# Substitutions in an antibody Fv against a DUF1415 protein

The target is a DUF1415 domain-containing protein from the Bacteroidota/Chlorobiota group.

Target sequence: MAHSNVVTETQNWIRSVVIGCNFCPFAAKAMLRNTIRYTVMADCTTEQALDGLTEEFRLLSENDSIETSFLIFEHSFANFDNYLDIVHLAESVAASKSWKGIFQVAGFHPEYCFEGEDADDPANFTNRSMYPMFHILRERSITAAVEHFPNTDTIPERNIEYAQGKGLKYMELLRASCFAS

Starting Fv: VH: QVQLVQSGAEVKKPGSSVKVSCKASGGSFKLRLVSWVRQAPGQGLEWMGWIDAHYGITNYAQKFQGRVIITADESSNTAYMELNSLKSEDTAVYYCAKIRKYDLGWLPGYTTIWLDIWGQGTMVTVSS VL: DIVLTQTPLSLPVSLGDQASISCRSSQSLQDSFGANFLHWYLQKPGQSPKLLIYKASYRYSGVPDRFSGSGSGTDFTLKISRVEAEDLGVYFCSQFFEDTPITFGAGTKLELK

All structures and binding effects described here are model predictions, and experiments might show something different.

## H:I57E

The CDR-H2 substitution H:I57E is predicted to boost binding greatly. (H: and L: mark the binder's heavy and light chains, each numbered sequentially; target residues have no prefix.) The isoleucine only grazes H88, whereas the glutamate forms a hydrogen bond with it. A carboxylate can accept a hydrogen bond from a histidine ring as a hydrocarbon cannot, which probably underlies the gain. Elsewhere, L:K55 now packs against E157. This variant becomes the incumbent, the design on which the next is built and against which it is judged.

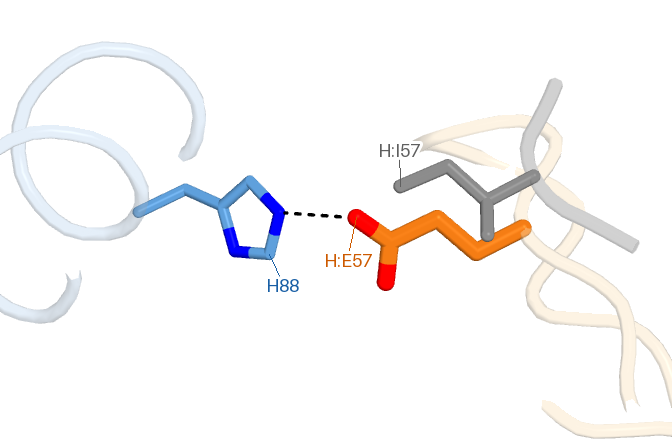
H:I57E beside H88, with the old side chain gray, the new one orange and the target blue. Dashes in these pictures mark polar contacts in a single prediction; the description keeps to bonds found in a majority of the models.

## H:D103T, H:T112S and L:S32F

Combining H:D103T and H:T112S in CDR-H3 with L:S32F in CDR-L1 gives a variant that ranks higher, and all three are carried forward. H:D103 sits near E115, another negative charge; the neutral threonine removes that likely repulsion and just brushes F114 and N127. Serine at H:112 preserves the hydrogen bond to E157. At L:32, a serine that hardly reaches V146 gives way to a ring resting on both T143 and V146. Charge relief and added packing are both plausible explanations, and this variant cannot separate them.

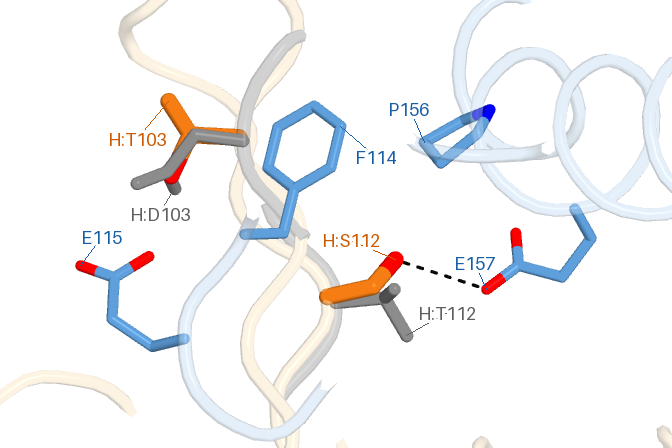
H:T112S and H:D103T with target residues F114, E115, P156 and E157.

## H:Y55F

H:Y55F, in CDR-H2, is predicted to be neutral, so the incumbent keeps its tyrosine. Removing the hydroxyl removes a hydrogen bond to the backbone of L84, but the ring still lies against L84 and H88. This suggests that the ring's fit against these helical residues matters more than the hydrogen bond.

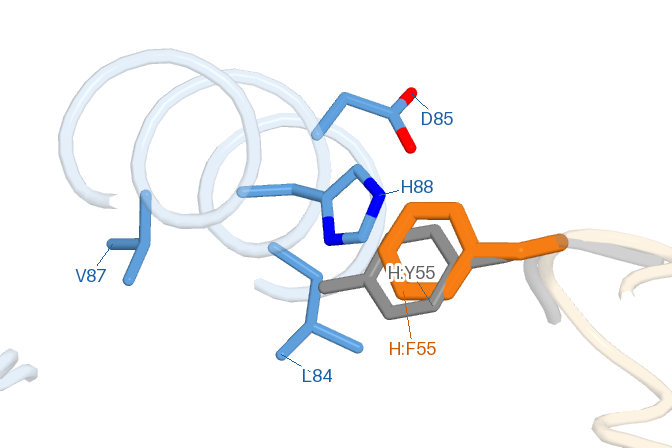
H:Y55F among target residues L84, D85, V87 and H88.

## H:E57Y, H:I99Y and H:W106V

With H:E57Y in CDR-H2 and H:I99Y and H:W106V in CDR-H3, the variant ranks far lower and is discarded. H:W106 fills a largely hydrophobic pocket formed by I14, V18, C24, A27, F70, F108 and H135; the much smaller valine packs against only C24 and F108. Tyrosine at H:57 still hydrogen-bonds to H88, and H:99 remains at the fringe of E115 and G116. H:S112 also loses its bond to E157. The underfilled pocket is the likeliest cause, although no substitution is isolated here.

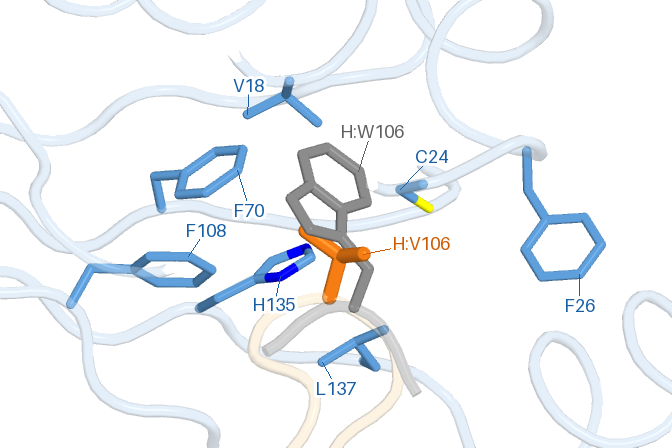
H:W106V with target residues including V18, C24, F70, F108 and H135.

## H:S28T, H:R32Y and L:Y54N

Together, H:S28T and H:R32Y in CDR-H1 and the framework substitution L:Y54N are predicted to be strongly deleterious, and none is kept. H:S28 hydrogen-bonds to the target loop at D118, A119 and D120, while threonine holds no lasting contact. Tyrosine at H:32 gives up the arginine's salt bridge to E115 and merely skims G116. Asparagine at L:54 loses most of the packing against E157. New contacts from H:G27 and H:L31 suggest that CDR-H1 settles differently, but the loss cannot be assigned to any one change.

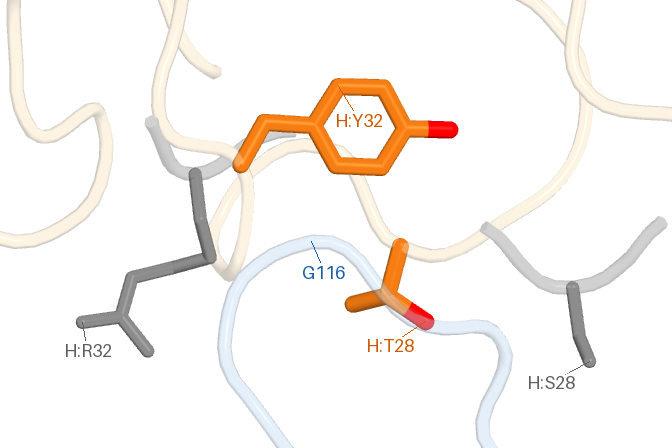
H:S28T and H:R32Y with target residue G116, the old binder laid onto the new pose.

## H:Y55R

The CDR-H2 substitution H:Y55R is predicted to diminish binding sharply, and the incumbent stands. Arginine retains the hydrogen bond to the L84 backbone and the contact with H88, but no longer packs against L84. Its neighbours suffer too: H:H54 loses its own packing against L84, and H:E57 its bond to H88. Since phenylalanine is tolerated without the hydrogen bond, the inference is that a compact aromatic ring supports this patch better than a flexible, charged chain.

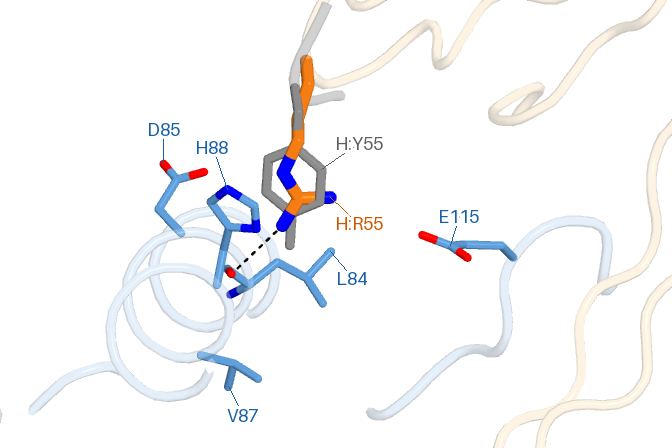
H:Y55R with target residues L84, D85, V87, H88 and E115.

## H:Y110L

H:Y110L, in CDR-H3, is predicted to be beneficial and joins the incumbent. Tyrosine lies against D153 and P156 and hydrogen-bonds to the D153 backbone. Leucine gives up that bond and nestles among T152, I155 and P156, a surface that appears to suit a branched aliphatic side chain. Two hydrogen bonds also form elsewhere in the loop, from H:Y102 to N159 and from the H:T103 backbone to N127, so better seating of CDR-H3 may contribute.

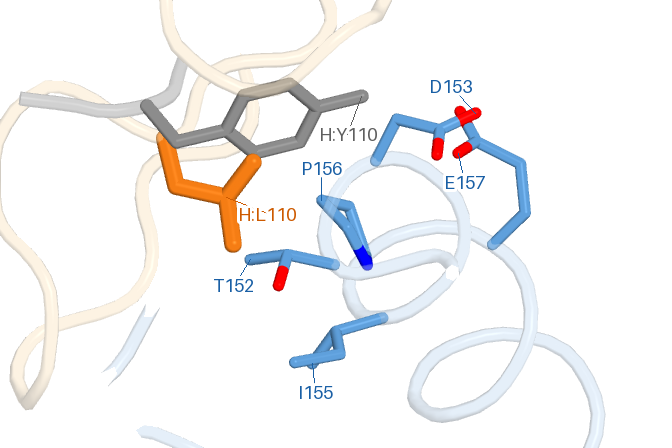
H:Y110L with target residues T152, D153, I155, P156 and E157.

## H:I99V

The variant carrying H:I99V in CDR-H3 ranks about level with the incumbent and is not adopted. Both residues make only glancing contact with E115 and G116. Trimming one carbon from a side chain so peripheral to the interface presumably changes little for the target.

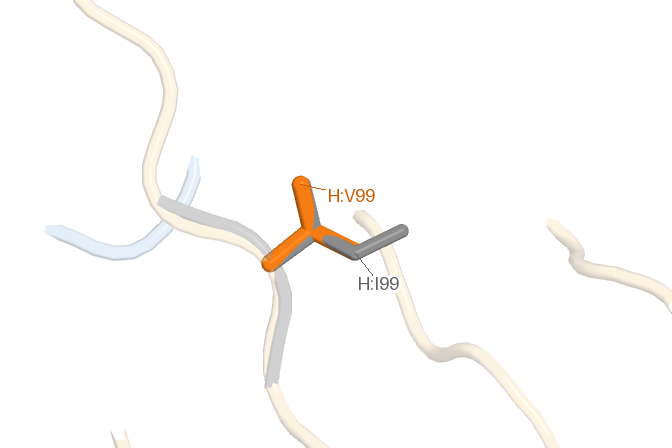
H:I99V, with no target residue close enough to be drawn.

## H:L110F

Returning a ring to this CDR-H3 position with H:L110F is predicted to diminish binding, so leucine stays. Phenylalanine keeps T152 and P156 and reaches V146, but loses I155. The bonds from H:Y102 to N159 and from H:T103 to N127 disappear as well. Both aromatic residues thus rank below leucine, suggesting that shape matters here beyond hydrophobicity alone.

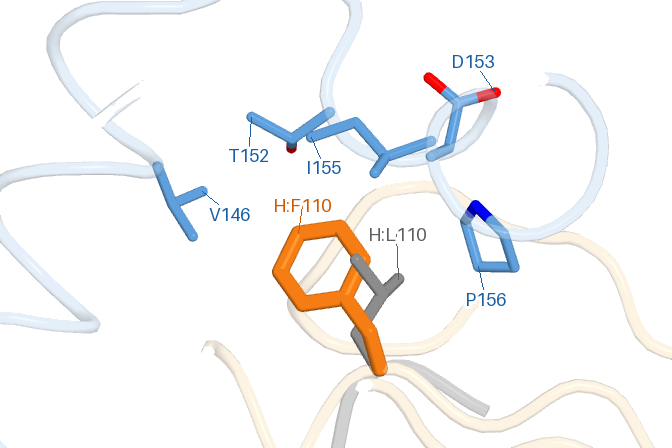
H:L110F with target residues V146, T152, D153, I155 and P156.

## H:R32W

On its own, H:R32W in CDR-H1 ranks far lower and is dropped. Arginine both lies along E115 and pairs with its charge; tryptophan finds no stable contact with the target. H:S28 loses a hydrogen bond to D118, and H:F29 its packing against G116 and E117, despite new contacts from H:L31. The acidic H:D52 also ends up close to E115. A positive side chain at H:32 therefore seems to anchor this acidic loop, which fits the poor ranking of the variant containing H:R32Y.

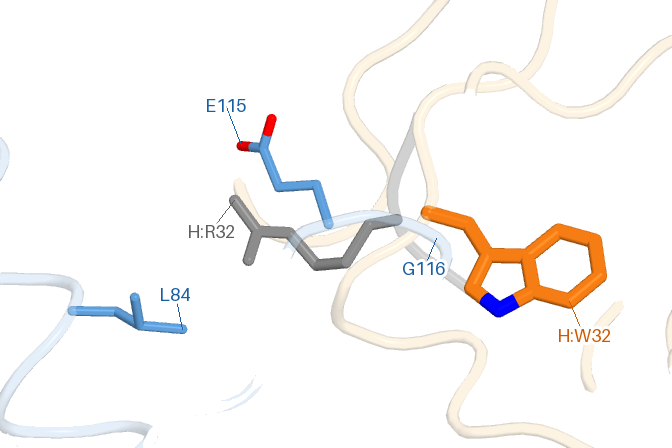
H:R32W with target residues L84, E115 and G116.

## H:P108L, L:A35F and L:Y54F

The combination of H:P108L in CDR-H3, L:A35F in CDR-L1 and L:Y54F in the framework is predicted to be highly deleterious, leaving the incumbent unchanged. The direct contacts explain little: leucine trades I142 for V105 while keeping Q104, A106 and L137, L:F35 adds packing against D153, and L:F54 still rests on E157. However, H:Y102 loses its packing against T126 and its bond to N159, and the H:G105 backbone loses its bond to H135. Proline restricts backbone motion and may hold CDR-H3 in shape, though the light-chain substitutions could also be responsible.

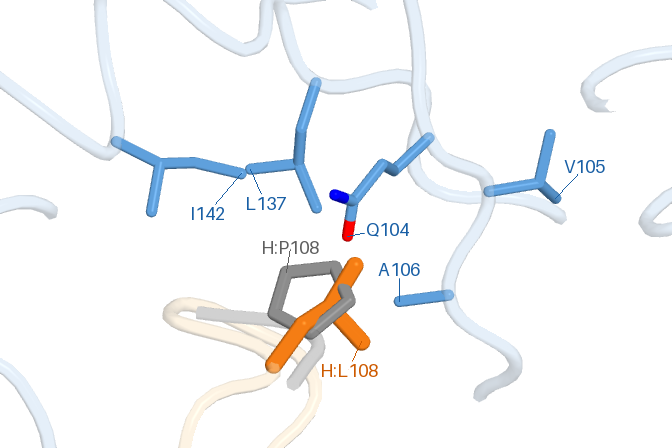
H:P108L with target residues Q104, V105, A106, L137 and I142.

## H:S28G

H:S28G, in CDR-H1, is predicted to leave binding essentially unchanged, and serine is retained. Glycine loses the hydrogen bonds to D118, A119 and D120, and H:L107 loses its packing against F26, so the contacts alone do not explain the result. Perhaps water can satisfy these polar loop groups about as well as serine does.

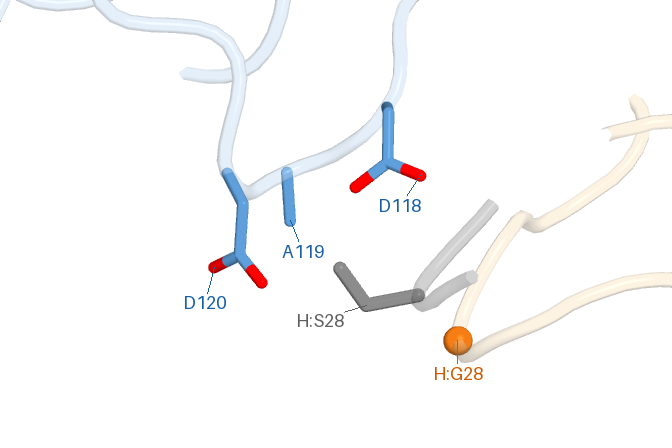
H:S28G with target residues D118, A119 and D120.

## L:F32N

The CDR-L1 substitution L:F32N is predicted to be neutral, and phenylalanine remains. Asparagine gives up the packing against T143 and V146, keeping only a faint touch on the latter. That tolerance hints that the earlier gain involving L:S32F owes more to its heavy-chain companions. The bonds from H:Y102 to N159 and from H:T103 to N127 also vanish without evident cost, so they are unlikely by themselves to explain the preference for leucine at H:110.

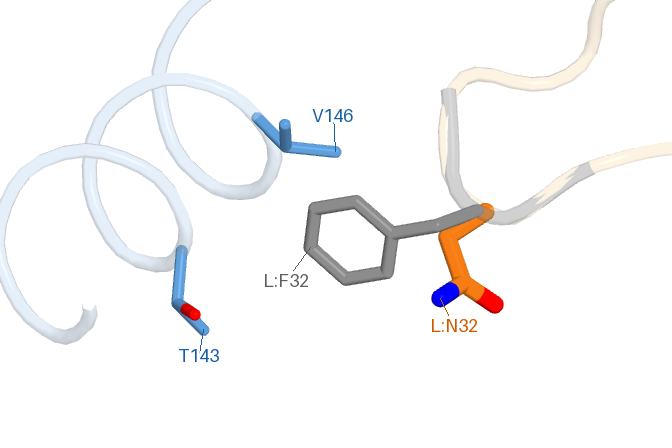
L:F32N with target residues T143 and V146.

## H:Y55W, L:F32L and L:Y58R

A variant with H:Y55W in CDR-H2, L:F32L in CDR-L1 and L:Y58R in CDR-L2 ranks lower and is set aside. Tryptophan still covers L84 and H88, but hydrogen-bonds to D85 instead of the L84 backbone. Leucine at L:32 scarcely reaches V146, much like the tolerated asparagine. Arginine at L:58 keeps the packing against E157 and adds a salt bridge. These contacts reveal no clear cause, and they show that an extra salt bridge does not guarantee a higher rank.

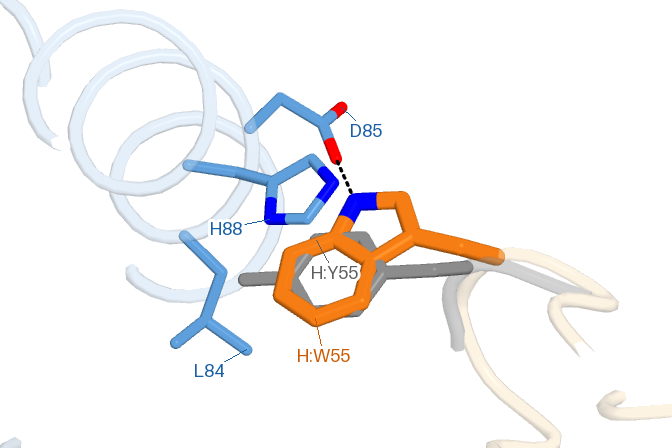
H:Y55W with target residues L84, D85 and H88.

## The resulting design

The best design carries H:I57E, H:D103T, H:Y110L, H:T112S and L:S32F. It ranks far higher than the starting Fv, and its interface is predicted with confidence.

Final Fv: VH: QVQLVQSGAEVKKPGSSVKVSCKASGGSFKLRLVSWVRQAPGQGLEWMGWIDAHYGETNYAQKFQGRVIITADESSNTAYMELNSLKSEDTAVYYCAKIRKYTLGWLPGLTSIWLDIWGQGTMVTVSS VL: DIVLTQTPLSLPVSLGDQASISCRSSQSLQDFFGANFLHWYLQKPGQSPKLLIYKASYRYSGVPDRFSGSGSGTDFTLKISRVEAEDLGVYFCSQFFEDTPITFGAGTKLELK

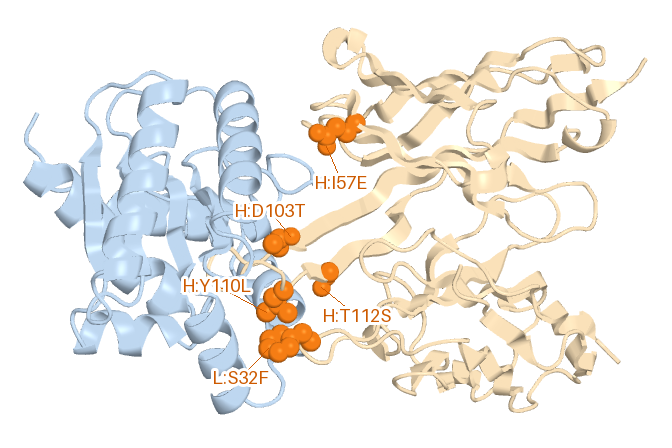
The whole final complex, with the target pale blue, the binder pale orange and the side chains that differ from the start as orange spheres.

## What this target wants from a binder

The predictions favor a CDR-H3 that fits the target's hydrophobic surfaces closely. Leucine at H:110 is preferred to tyrosine or phenylalanine. The pocket-filling tryptophan at H:106 and the proline at H:108 appear worth preserving, though each is replaced only alongside other substitutions.

Around that core, the predictions favor arginine at H:32 to pair with E115, glutamate at H:57 to hydrogen-bond with H88, and tyrosine or phenylalanine at H:55 against L84 and H88. An uncharged residue at H:103 probably helps too. H:28, H:99 and L:32 each tolerate a smaller side chain.

The changes to avoid are an aromatic residue in place of H:R32, arginine at H:55 and, more tentatively, a small side chain at H:106 or extra negative charge near E115. Shape and charge complementarity appear to be better guides to predicted binding than the number of hydrogen bonds.